Mutating a nanobody against a Youngiibacter DUF2922 protein

The surface this nanobody covers pairs a helix with a neighbouring strand, each offering acidic, polar and hydrophobic side chains. It belongs to the target, a DUF2922 domain-containing protein from Youngiibacter.

Target sequence: MNSLSMVFVNKAGRNSTVRIPKVRTDVTELEIQELMNLLITKNVLFEGDQELESIDSAVITRQETMAV

Starting nanobody: QVQLVESGGGLVQTGGSLRLSCAASGRPLSLYNMGWFRQAPGKEREFVSSINWNGGRTFYANSVKGRFTISRDNAKNTVYLQMNSLKAEDTAVYYCAAESWMKRLSTDESDYDYWGQGTQVTVSS

Folding the sequences together gives this model.
Amino acid sequence: MNSLSMVFVNKAGRNSTVRIPKVRTDVTELEIQELMNLLITKNVLFEGDQELESIDSAVITRQETMAV
Amino acid sequence: QVQLVESGGGLVQTGGSLRLSCAASGRPLSLYNMGWFRQAPGKEREFVSSINWNGGRTFYANSVKGRFTISRDNAKNTVYLQMNSLKAEDTAVYYCAAESWMKRLSTDESDYDYWGQGTQVTVSS
């Protein structure tokens, strides 16, 4: 199981993280890039100086669960 | 993995201009943040400029601000350094470097995993 954290810089100059708790294990780097660009371009998640302006980083975290 | 090859270096007079190119192969350049570093004889390698994978952020060393411009053309798999108003102190071997696009854009050479061979820039008075 993978989670995705997408870190942006907003118009106030502060970091803003959008996290997806469960992503497909076969998600590609290009798909993640397209999503991050889309979130900035559409700018529908935040208003005013909280609007996303640029990209800081992204992290995919593998959450390994111990089997039985 | 990604291979980087610099070009465009040469001999130029003080006040002149050069444009360096860094061609990438093996992987799309869009998967990388890119940096330019330089090393003069007998000195440590130093940061010059960096640009993130989509071009939305850039950094410049104070010594080159206003004179150098980093850019990228992902369709040509190439990053550029336009160097204007060149000074003798700009004489160095210039290296292109890459780090994962997922990392925060860096000015620290230790964060860059892939390096070109370098291209010599010599500024004569």

Numbering runs sequentially along each chain and follows no antibody scheme. All structures and outcomes here are computed, and none has been confirmed by experiment.

At the start, the binder's CDR1 loop meets the target helix at E29 and Q33, while CDR2 spans helix and strand. In CDR3, binder W101 hydrogen-bonds to target E29 and lies against E29, I32, Q33, M36 and A58, and binder M102 and R104 meet the strand. Each variant is made from the best design so far, called the reference, and compared with it.

Q: How does R104D affect the binder compared with the starting reference?

A: It is predicted to underperform by a wide margin. Binder R104 rests against target D56, and with aspartate in its place the nanobody has no reliable modelled position. Repulsion between the two acidic side chains is a likely cause. Arginine stays.

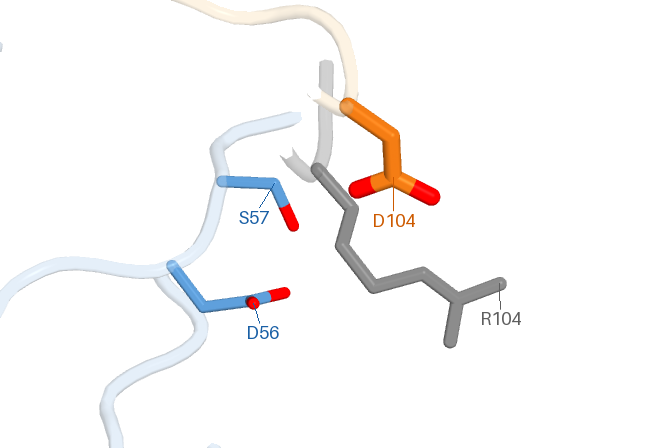
R104D is shown near target D56 and S57, with the old side chain gray, the new one orange and target residues blue. Here and below, any dashes link polar atoms that lie close in one sampled model; the discussion ignores those that don't recur across predictions.

Q: Is binding worse or better with E99T and M102W?

A: Far worse, the prediction says. In CDR3, binder E99 has no consistent target contact, whereas M102 forms a backbone-to-backbone hydrogen bond with target A58 and nestles against A58 and I60. The variant finds no convincing placement and is dropped. Tryptophan may be too bulky to replace flexible methionine, though E99T could also disturb the loop.

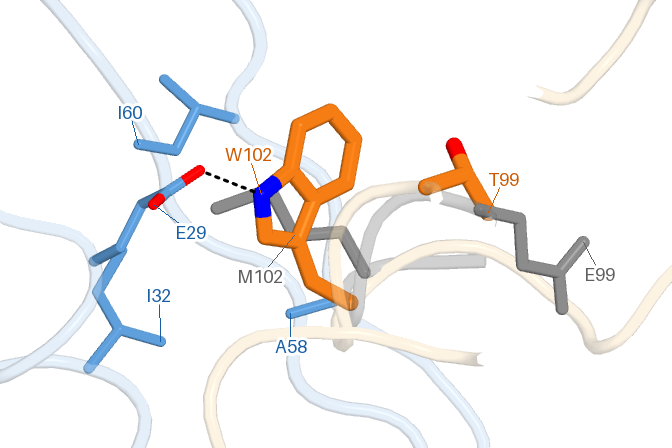
M102W and E99T appear with target E29, I32, A58 and I60.

Q: What is the consequence of S30H with L105R?

A: Greatly reduced predicted binding. Binder position 30, in CDR1, keeps its backbone hydrogen bond to target Q33. In CDR3, binder L105 only grazes target D56, and arginine finds no steady partner. Elsewhere, binder L31, N54 and R57 lose their contacts with target E29, N37 and S54 respectively, while binder W101 gains target I55 and M102 gains E29. This reshuffling seems a poor trade, but neither mutation can be singled out and neither is kept.

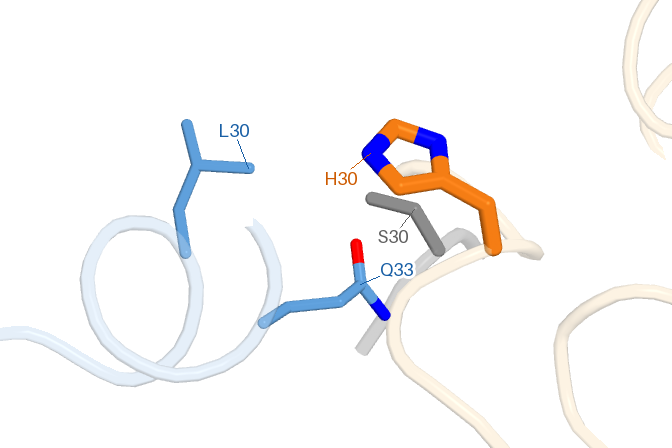
S30H is drawn beside target L30 and Q33.

Q: Does the L31Y variant outperform the reference?

A: Yes, it is predicted to. Binder L31, in CDR1, touches target E29, and tyrosine keeps that contact while also reaching Q33, one helical turn along. Its broad ring and polar hydroxyl plausibly suit this polar stretch of helix. L31Y joins the reference.

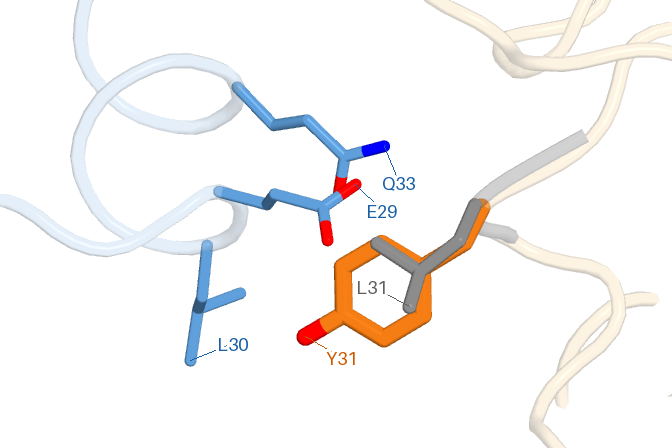
L31Y is shown with target E29, L30 and Q33.

Q: In which direction, if any, does binding move with N52Y and M102F?

A: Steeply downward in the prediction. Binder N52, in CDR2, only brushes target I55, while M102 holds the target strand at A58 and I60. With both made aromatic, no dependable complex emerges. Either ring might crowd the interface, and the pair is discarded.

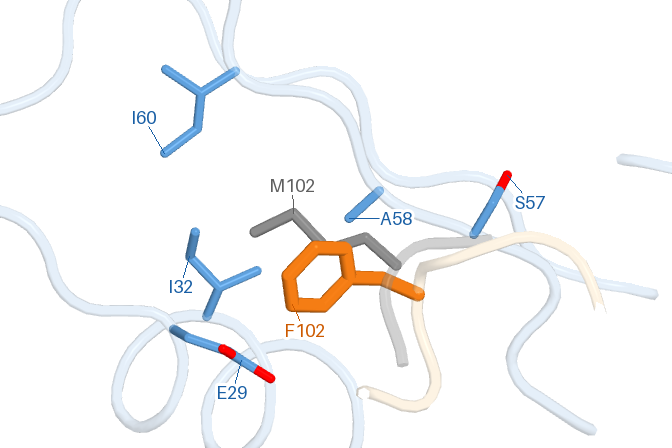
M102F appears among target E29, I32, S57, A58 and I60.

Q: How does the variant with R27W and L105Y compare with the reference?

A: It is expected to fall far short. Binder R27, in CDR1, forms a salt bridge with target E29, and binder L105 lies at the fringe of target D56. The variant cannot be placed with confidence and is set aside. Tryptophan cannot supply the charge pairing, which may explain the drop, although L105Y could contribute.

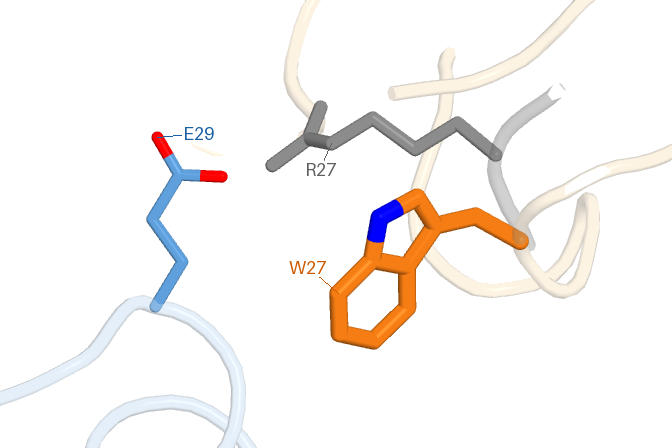
R27W is drawn with target E29.

Q: Does N54Q make binding worse or better?

A: Worse, as modelled. Binder N54, in CDR2, hydrogen-bonds to target N37. Glutamine preserves that bond and adds contact with target I55, but neighbouring binder W53 loses its packing against N37. The extra methylene may nudge the loop in this setting, though the contacts alone do not settle the cause. The reference stands.

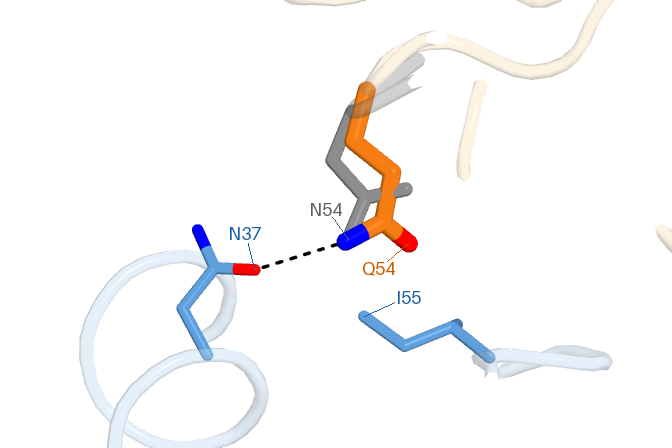
N54Q is shown alongside target N37 and I55.

Q: What do Y31L and M102L together do to binding?

A: They sharply reduce predicted binding. Binder Y31 covers target E29 and Q33, and M102 lies on target A58 and I60; with two leucines, no trustworthy arrangement is found. This variant amounts to the starting design plus M102L, and the start does have a defined interface. That suggests branched leucine is a poor substitute for methionine despite their similar size. Both mutations are dropped.

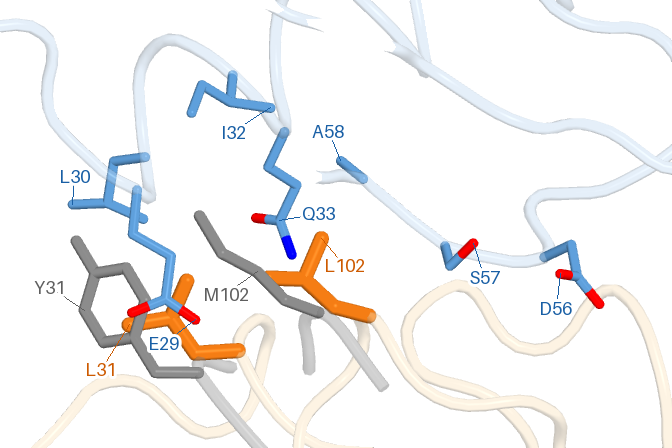
M102L and Y31L appear with target residues including E29, I32, Q33 and A58.

Q: Is it correct that Y31A with N54D outperforms the reference?

A: No, its computed binding is far weaker. Alanine removes the binder ring that covers target E29 and Q33, while aspartate puts a charge in place of the binder amide that bonds to target N37. Either could matter, but the variant's position is too uncertain to tell. Neither is carried forward.

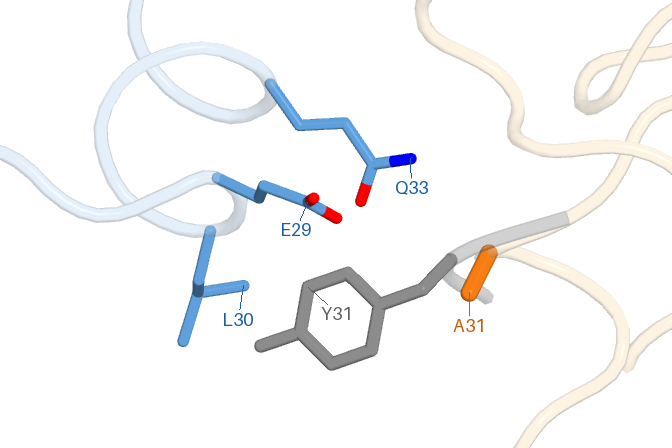
Y31A is drawn near target E29, L30 and Q33.

Q: Which way, if at all, does binding shift with S30M and N54Q?

A: Upward: predicted binding improves. Binder M30 retains the backbone hydrogen bond to target Q33, and Q54 retains the bond to target N37. Binder W53 loses contact with target N37, and R57 with target S54. Since N54Q alone does worse on the same reference, S30M appears to make the difference, at least alongside glutamine. The contacts do not explain why. Both mutations enter the reference.

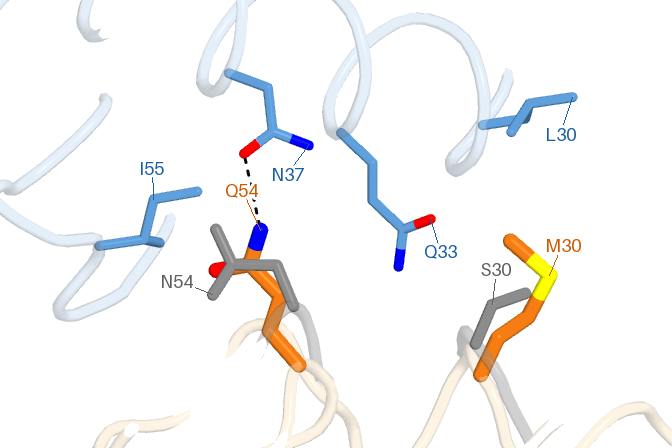
N54Q and S30M are shown with target L30, Q33, N37 and I55.

Q: How do G56D and R104S affect the binder relative to the reference?

A: The variant is predicted to outperform it. In this reference, binder R104 both rests against target D56 and forms a salt bridge with it; serine offers a hydrogen bond instead. In CDR2, the binder's own position 56 goes from no regular contact to a light touch on target S54. A small polar group apparently suffices at 104, but the gain cannot be assigned to either mutation. Both are kept.

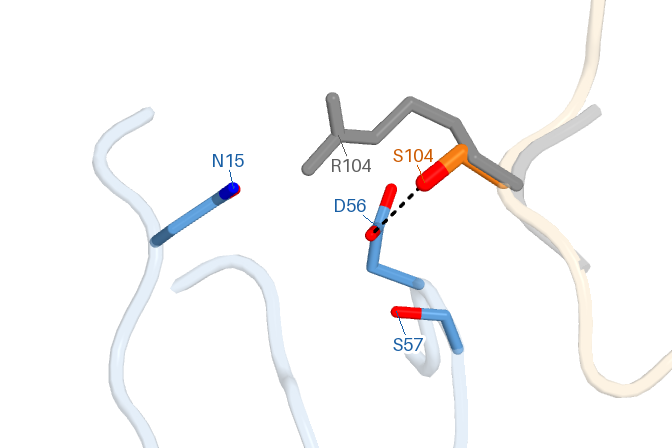
R104S appears beside target N15, D56 and S57.

Q: Is binding worse or better with W53H and M102Y?

A: Much worse, by prediction. Binder W53, in CDR2, bridges target Q33 on the helix and I55 on the strand, while M102 sits against target A58 and I60. The variant has no reliable binding position. Histidine may cover too little surface, or tyrosine may need too much room. The reference is unchanged.

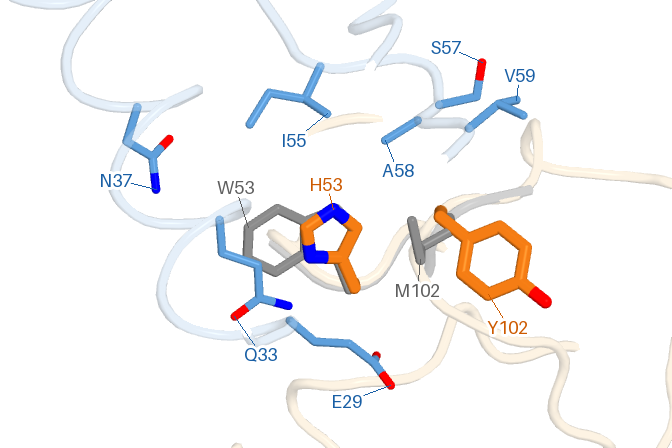
M102Y and W53H are overlaid on the earlier design's pose, with target residues including Q33, N37, I55 and A58.

Q: What follows for binding from R57L and S104I?

A: A large predicted loss. Binder R57, in CDR2, makes a salt bridge to target D56, and binder S104 hydrogen-bonds to the same residue. No convincing complex is modelled for the variant, perhaps because two hydrophobic replacements leave that carboxylate without its polar partners. Neither is retained.

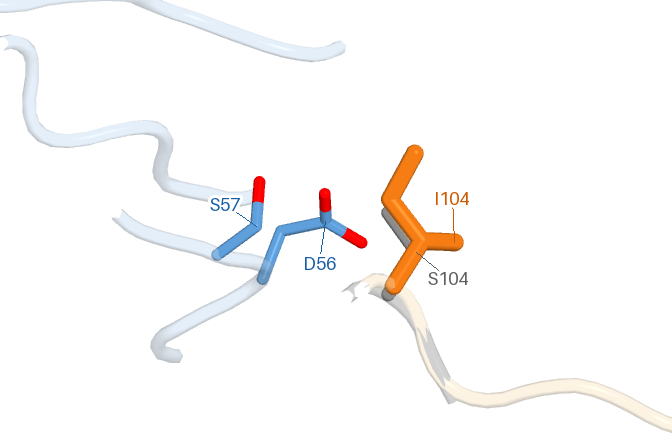
S104I is overlaid on the earlier design's pose, next to target D56 and S57.

Q: Does the variant with binder D56G and M102F outperform the reference?

A: No, it is expected to underperform badly. Binder D56 only skims target S54, whereas M102 is closely engaged with target A58 and I60. The variant's placement is uncertain, and it is dropped. Earlier references form a defined interface with glycine at 56, so phenylalanine is the likelier cause, though it is not tested alone.

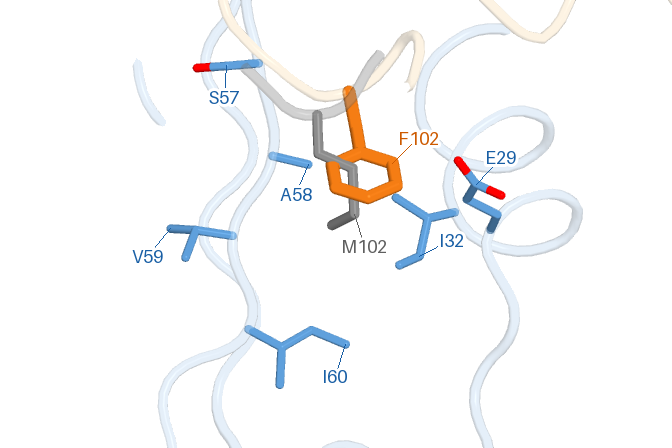
M102F is drawn with target E29, I32, S57, A58, V59 and I60.

Q: For Y31A, what is the direction of any change in binding?

A: Downward: modelled binding deteriorates. Binder Y31 lies across target E29 and Q33, which alanine scarcely reaches. Binder M102 gains contact with target E29, evidently without making up the loss. This single mutation supports the value of a large side chain here, and tyrosine stays.

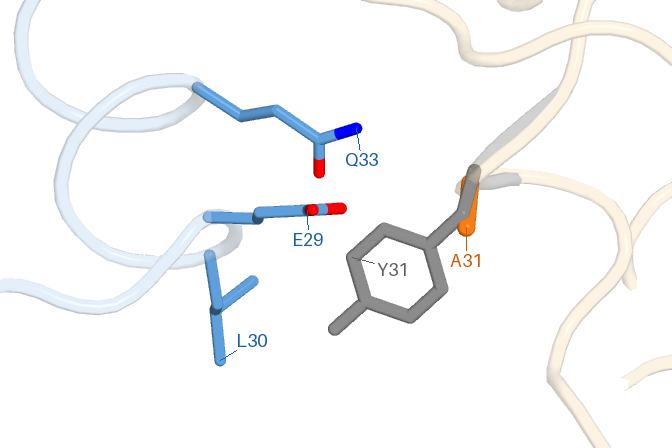
Y31A is shown beside target E29, L30 and Q33.

Q: How does the binder fare against the reference with Y31F and M102F?

A: It is predicted to do far worse. Binder F31 still covers target E29 and Q33. Binder F102 keeps the backbone bond and packing with target A58 but loses I60, while binder R57 gains contact with target S54. A rigid ring may be unable to follow methionine's path to I60, although losing the tyrosine hydroxyl could also count. Neither mutation is kept.

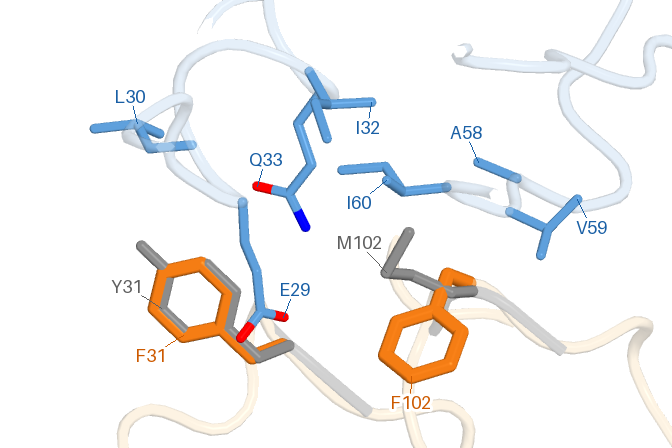
M102F and Y31F appear with target residues including E29, Q33, A58 and I60.

The best design overall carries S30M, L31Y, N54Q, G56D and R104S. Its predicted binding is far better than the start's, and its interface is modelled with confidence.

Final sequence: QVQLVESGGGLVQTGGSLRLSCAASGRPLMYYNMGWFRQAPGKEREFVSSINWQGDRTFYANSVKGRFTISRDNAKNTVYLQMNSLKAEDTAVYYCAAESWMKSLSTDESDYDYWGQGTQVTVSS

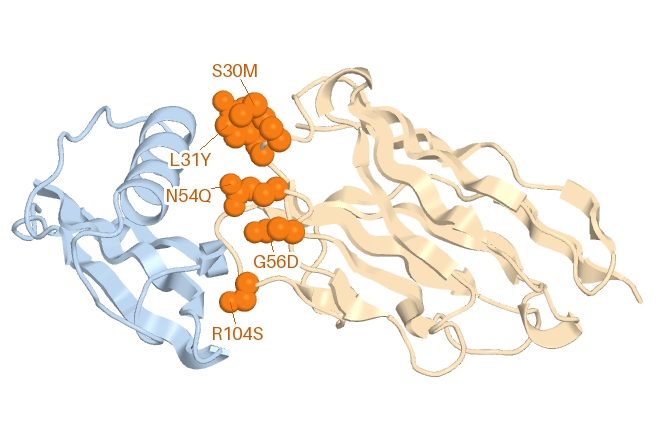
The whole final complex is shown with the target pale blue, the binder pale orange and the side chains that differ from the start as orange spheres.

Along the target helix, the predictions favor binder R27 for a salt bridge with E29, tyrosine at 31 to cover E29 and Q33, and an amide at 54 to bond with N37. Glutamine there is favored together with binder M30, whose backbone bonds to target Q33. Binder W53 and W101 supply large aromatic surfaces spanning helix and strand, though the case for W101 rests on its contacts alone.

Along the target strand, they favor slender, flexible methionine at binder 102, bonding through its backbone to A58 and reaching I60. Target D56 suits positive or neutral polar partners, here binder R57 and S104, with the serine favored in the company of binder G56D.

The predictions argue against aspartate at binder 104 and against shrinking 31 to alanine. On the less direct evidence of paired mutations, they also discourage leucine or aromatic rings at 102 and hydrophobic replacements for the binder's polar links to target E29 and D56.